A minibinder against a nucleotidyltransferase domain protein from Ignavibacteria

The target was a polymerase beta nucleotidyltransferase domain-containing protein from Ignavibacteria, and the starting design was a helical minibinder of 73 residues. All structures and effects on binding described here were computed, not measured, with each outcome resting on how a predicted interface scored.

Target: MINLLNTMLFEKKHKEKIIAEYLLAKDEVLFAYIFGSFVDKDNYHDIDIAVYLKDDFDKNDFKKFPYGYESGEIADLNLLVRSDVDFIVMNCAEILIQKRIIDRGIRIFSKDERKRISYENYIRKLYIDSAHLRNIRRHYLSGKIRNA

Starting design: SREEEERLRRELERLIEILKYYRRKGIKDKRIIRAVIEKAGDLAKEVEASGSSSLRELMAILAEELEKVLEAL

Co-folded model of the target and the binder:
Amino acid sequence: MINLLNTMLFEKKHKEKIIAEYLLAKDEVLFAYIFGSFVDKDNYHDIDIAVYLKDDFDKNDFKKFPYGYESGEIADLNLLVRSDVDFIVMNCAEILIQKRIIDRGIRIFSKDERKRISYENYIRKLYIDSAHLRNIRRHYLSGKIRNA
Amino acid sequence: SREEEERLRRELERLIEILKYYRRKGIKDKRIIRAVIEKAGDLAKEVEASGSSSLRELMAILAEELEKVLEAL
């Protein structure tokens, strides 16, 4: 019988729900994803979380976040789900990481679907354009980046 | 009070998790480390004033995690 598999699937779904509820309650978070081994593998070691924050949110306010915004979120989430969590702010992550998250991640909620769709389209375009820019930089005499 | 003990417990546990994160990532930001040391000192005073043996145990864990981070610098 598959009682162990059902228990594992309920545990993953339960943790996903806890994470979604926690992040949804945060005013600064517009939408969020889970990605990495939690999504890709049956047996995961840690939970990779990505958020897109409101444009006017200052995560670098050291008076409010003396140990860093991300470290605080990781600490709170680790204690909440009793698992090792990694936490990425997509707004300032490298393009390759953002591209992987939007392509392979599971969106766990969105407060602003029009913004999310526009953001994902922008990142895909930027990924294509940055590939052209990388080629131009290698040759540095190749001229201007072509717009898509 | 019981409410104060629960607050101290949450603060200690949270700071322990923050230190584990920075050790895992290898982050060496001196400003953050100084902030952690200062908060840990403040918590140590409150823990001693509380008389709670369970809080002293958490404080010892925090001190150990802080030493691990400092040794990695």

The binder's first helix lay along the target helix running from S71 to L79. Binder E13, E17, I18 and Y21 packed against it, while R14 and K25 formed salt bridges with target D76 and D86. In a neighboring target loop, Y67 was surrounded by binder L15, I18 and Y22 from the first helix and I32, A35, V36 and K39 from the second. Binder R31 rested on target F62. Each step mutated the working design, the best found up to that point, and was compared with it.

Step 1. R14M, R24L and R31V replaced three arginines. R14 had packed on target G72 and D76 and paired with the latter's charge, R24 had grazed target V85 and D86, and R31 had lain against target F62. The variant scored below the working design. M14 packed on target A75, D76 and L79 but could form no salt bridge. Neither L24 nor V31 held a steady contact, and binder I18 lost target A75. Losing the charge pair plausibly contributed, though its effect was not isolated.

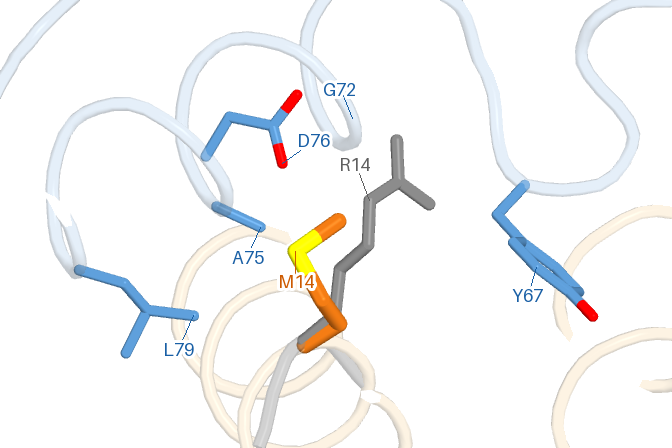
R14M near target Y67, G72, A75, D76 and L79, with the old side chain gray, the new one orange and target residues blue. Dashes in these pictures mark polar contacts in a single prediction; a bond that most other predictions lack is treated as absent in the text.

Step 2. R14H, Y22E and A35V altered the partner of target D76, a tyrosine hydrogen-bonded to target S71 and the Y67 backbone, and an alanine against the Y67 ring. The modelled interaction got much weaker, and the binder could not be placed reliably. Histidine is shorter than arginine and mostly neutral, glutamate brings charge in place of a ring, and valine adds bulk. Any of these could have been responsible.

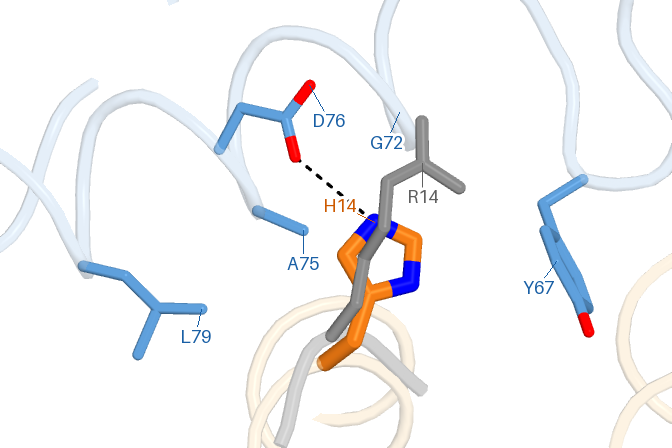
R14H with target Y67, G72, A75, D76 and L79.

Step 3. E17D, I32V and A35G each removed one carbon. E17 had packed on target A75, N78 and L79 and hydrogen-bonded to N78, while I32 and A35 had touched target Y67. The result scored below the working design. D17 kept the hydrogen bond and A75 but no longer packed on N78 or L79. V32 touched target F62 as well as Y67, and G35 scarcely met Y67. Thinner packing was a likely cause.

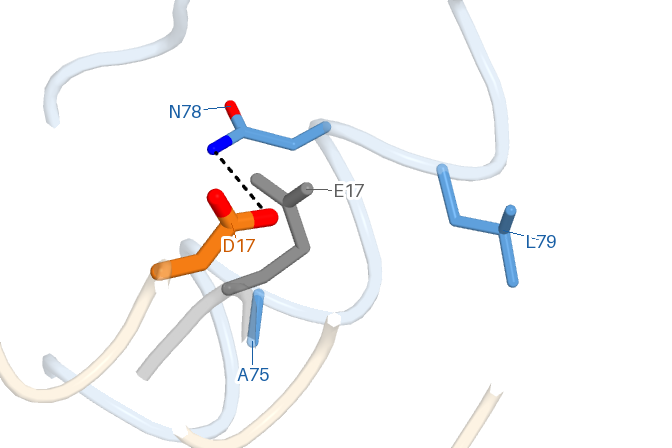
E17D with target A75, N78 and L79.

Step 4. I18N, R31I and A35F came next. I18 had spanned target Y67, S71 and A75, with R31 on target F62 and A35 on Y67. This variant fell far below the working design and had no dependable docked position. A polar amide in the middle of the interface could have been costly, as could a phenyl ring in the space of a methyl group.

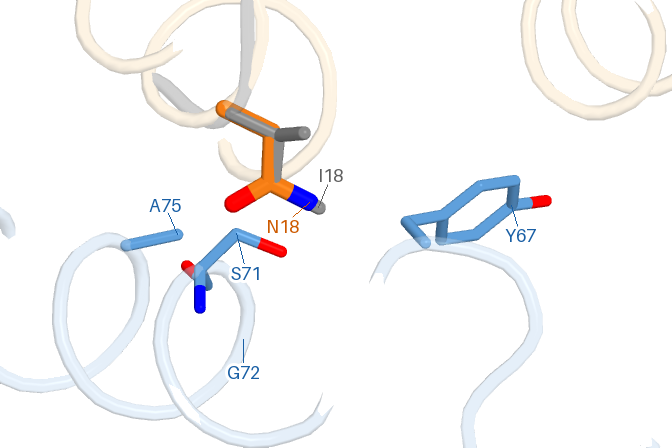
I18N with target Y67, S71, G72 and A75, the variant being overlaid on the earlier design's pose.

Step 5. K39H alone changed a second-helix lysine that had packed on target Y67. The predicted interaction weakened sharply. H39 formed a hydrogen bond to Y67 in place of that packing, so a new polar contact was no guarantee of improvement. A rigid ring may have fitted beside the tyrosine less easily than a flexible chain, but the contacts did not explain so large a drop.

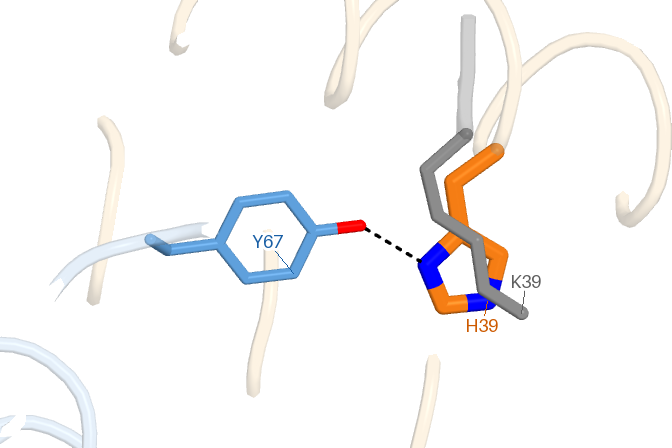
K39H beside target Y67.

Step 6. E17N, A35G and K39L changed the glutamate bonded to target N78 and two residues flanking target Y67. The combination scored far below the working design, leaving the binding geometry uncertain. Asparagine has less reach than glutamate, glycine gives up a packing methyl group, and branched leucine might have crowded Y67. Their separate effects remained unknown.

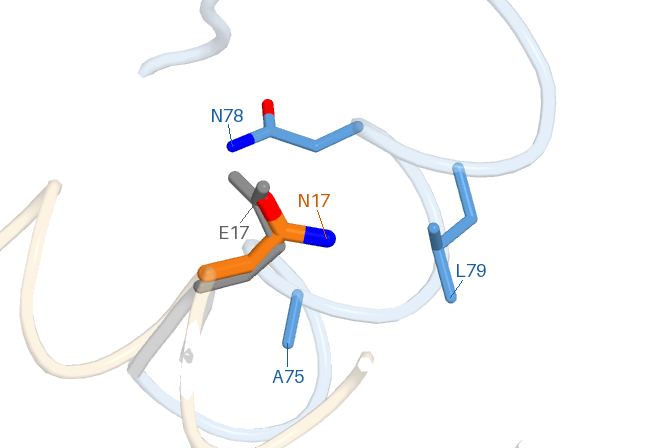
E17N with target A75, N78 and L79.

Step 7. In L15R, Y21F and A35L, the outgoing L15 and A35 had both touched target Y67, and Y21 had lain on target S71 and I74. The modelled interaction became far weaker, with no trustworthy arrangement of the two chains. Y21F preserved the ring and seemed the mildest change, whereas the others put charge and bulk near Y67.

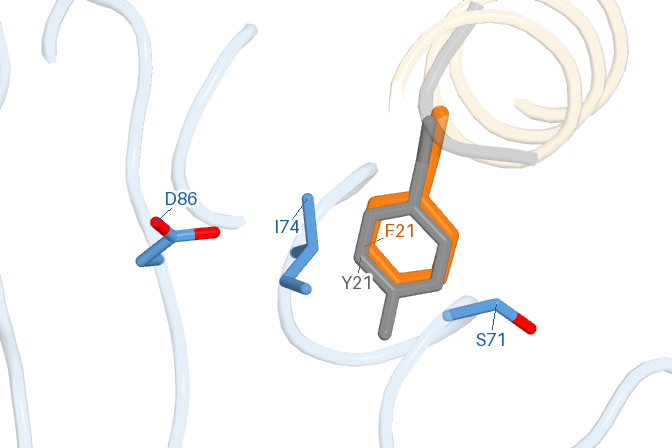
Y21F with target S71, I74 and D86.

Step 8. L15N, made on its own, exchanged the leucine against target Y67 for a polar residue of similar size. It scored well below the working design, a large loss, and no convincing complex emerged. The position probably needed a hydrophobic side chain, whether to meet Y67 or to hold the binder's helices together.

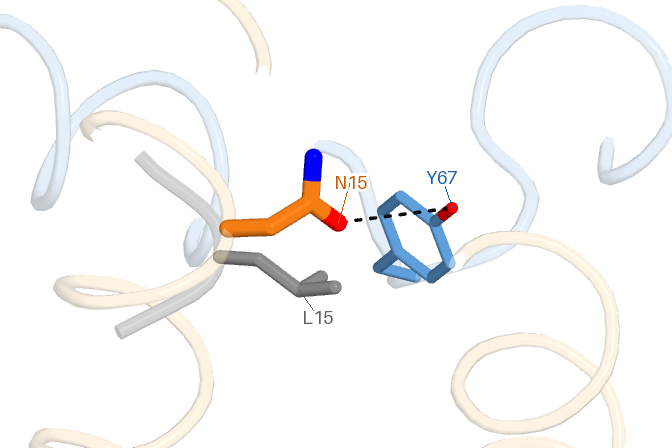
L15N beside target Y67.

Step 9. L15R tested a long, charged side chain in place of the same leucine on target Y67. The modelled interaction was again much weaker and the binder's position unresolved. This mutation was therefore sufficient for a loss like that in step 7. Arginine's hydrocarbon stem apparently could not compensate for bringing a charge into a nonpolar setting.

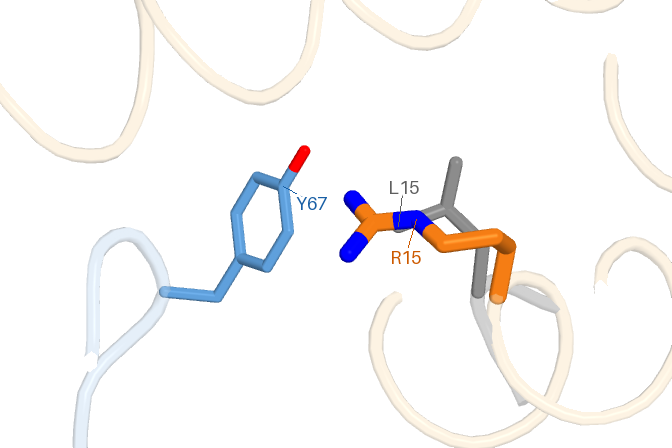
L15R beside target Y67.

Step 10. R14Y, L15K and V36E replaced the arginine paired with target D76 and two hydrophobic neighbors of target Y67. The variant landed far below the working design and could not be docked with confidence. Lysine at position 15 fitted the pattern of the preceding steps, although removing the salt bridge or placing an acid beside Y67 may have added to the loss.

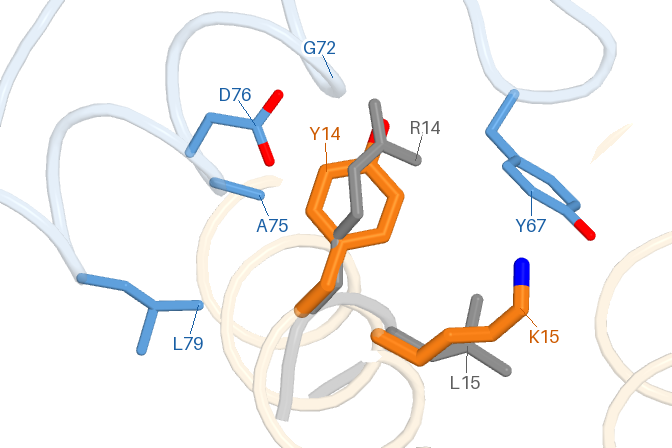
R14Y and L15K with target Y67, G72, A75, D76 and L79, the variant being overlaid on the earlier design's pose.

Step 11. M59L changed a third-helix methionine that had no stable contact with the target. The variant scored about level with the working design and was not kept. L59 also stayed clear of the target, consistent with a conservative exchange outside the interface.

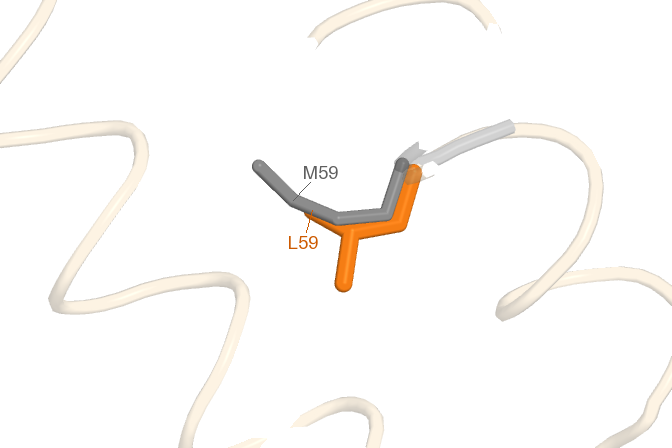
M59L, with no target residue close enough to be drawn.

Step 12. E17Y, K25R and I32D changed the residues meeting target N78, D86 and Y67, respectively. The predicted interaction got much weaker. Y17 still packed on target A75, N78 and L79 but lacked the hydrogen bond. R25 retained the salt bridge, D32 still touched Y67, and binder A35 gained target P66. With so much contact preserved, the likely costs were the missing hydrogen bond and a carboxylate pressed against an aromatic ring.

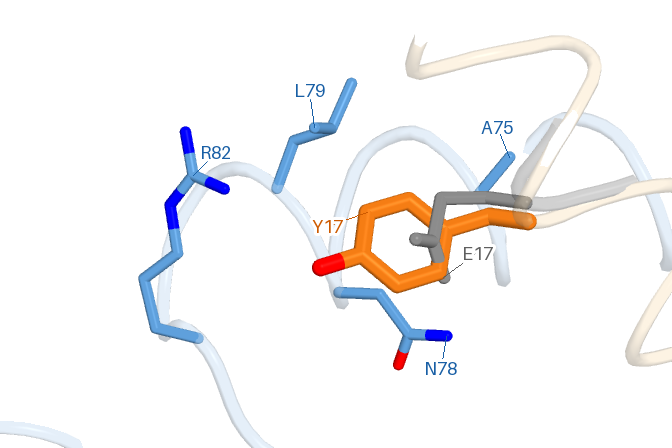
E17Y with target A75, N78, L79 and R82.

Step 13. R10Y replaced a first-helix arginine that had made no lasting contact with the target. The variant scored above the working design and took its place. Y10 hydrogen-bonded to target D76 and packed on target L79. Tyrosine seemed to suit this edge of the site because its hydroxyl could serve the acid while its ring covered the leucine, extending the interface by a helical turn.

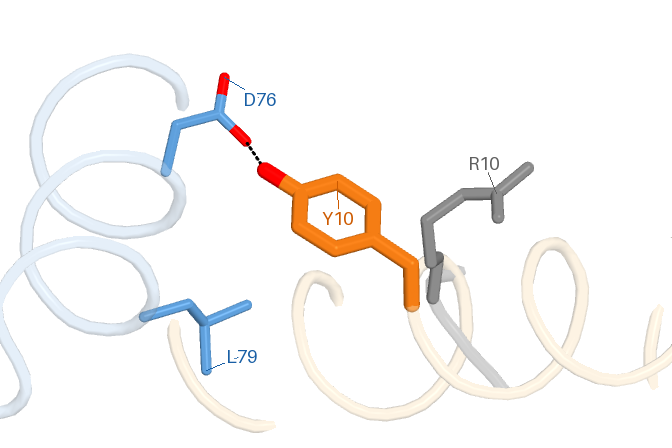
R10Y with target D76 and L79.

Step 14. E17D, Y22F and K39D were made on the design carrying Y10. E17 had bonded to target N78, Y22 had packed on and hydrogen-bonded to target S71 and Y67, and K39 had lain on Y67. The variant scored far below the working design, with no reliable binding mode. Shortening residue 17, deleting the hydroxyl at 22 and putting an acid near Y67 were all plausible causes.

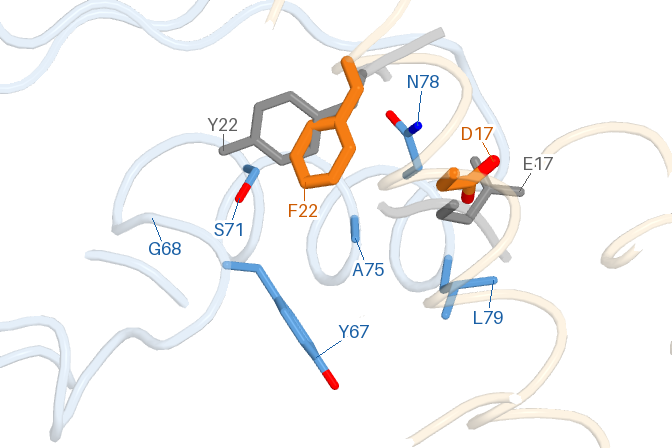
E17D and Y22F with target Y67, G68, S71, A75, N78 and L79.

Step 15. I32W, V36A and K45R all lay in the second helix, where I32 and V36 had packed on target Y67 and K45 had no steady partner. The modelled interaction got stronger, and all three were carried forward. W32 spread across target F62, P66, Y67 and G68, while A36 only brushed Y67 and R45 remained out of contact. Binder L15 lost its contact with Y67, and Y22 its hydrogen bond to target S71. The broad indole probably covered the loop better, perhaps with room supplied by the smaller A36, but neither mutation was tested alone.

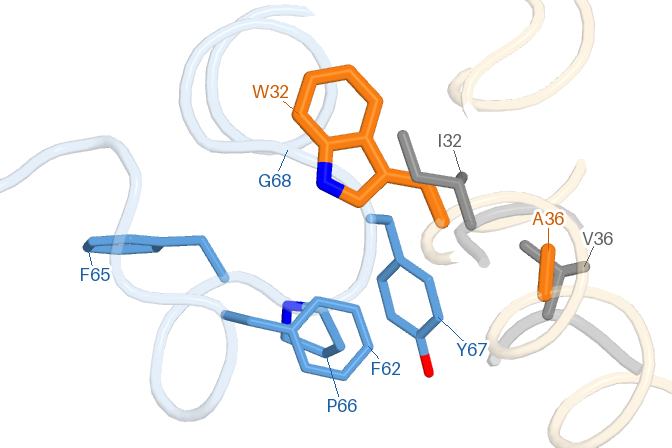
I32W and V36A with target F62, F65, P66, Y67 and G68.

Step 16. Y22W, K39G and E71A were applied to that design. Y22 had packed on target Y67 and bonded to its backbone, K39 had touched Y67, and binder E71, in the third helix, had no steady contact. The variant scored above the working design and replaced it. W22 packed on Y67 and hydrogen-bonded to target S71, giving up the backbone bond. G39 hardly reached Y67, and binder A71 stayed uninvolved. L15 regained Y67, while W32 lost target P66. Tryptophan's ring and NH donor may have suited the site, and glycine may have avoided crowding, though the credit could not be divided.

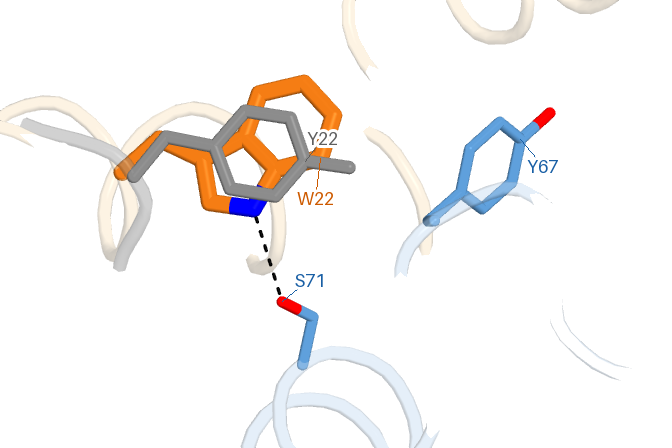
Y22W with target Y67 and S71.

The best design overall came from step 16 and carried R10Y, Y22W, I32W, V36A, K39G, K45R and E71A. It scored far above the starting design, and its interface was predicted with confidence.

Final design: SREEEERLRYELERLIEILKYWRRKGIKDKRWIRAAIEGAGDLAREVEASGSSSLRELMAILAEELEKVLAAL

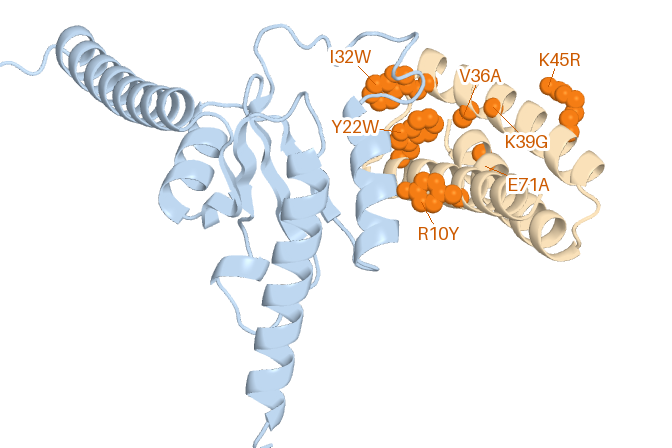
The final complex, with the target pale blue, the binder pale orange and side chains that differ from the start shown as orange spheres.

The predictions favored a largely nonpolar enclosure for target Y67 and its loop, built from binder L15, I18, W22 and W32 with small alanines at 35 and 36. Binder R31 joined W32 on target F62. Position 22 appeared to suit an aromatic residue able to donate a hydrogen bond, and position 39 accepted lysine or, in the final setting, glycine.

Along the target helix, the predictions favored side chains that both packed and made polar contacts: binder Y10 and R14 at target D76, and E17 at target N78. Binder E13 and Y21 added packing, and K25 paired with target D86. The clearest things to avoid, each tested alone, were asparagine or arginine at 15 and histidine at 39. Evidence from combined mutations also argued, less firmly, against acids around Y67, larger residues at 35, and replacing R14 or E17.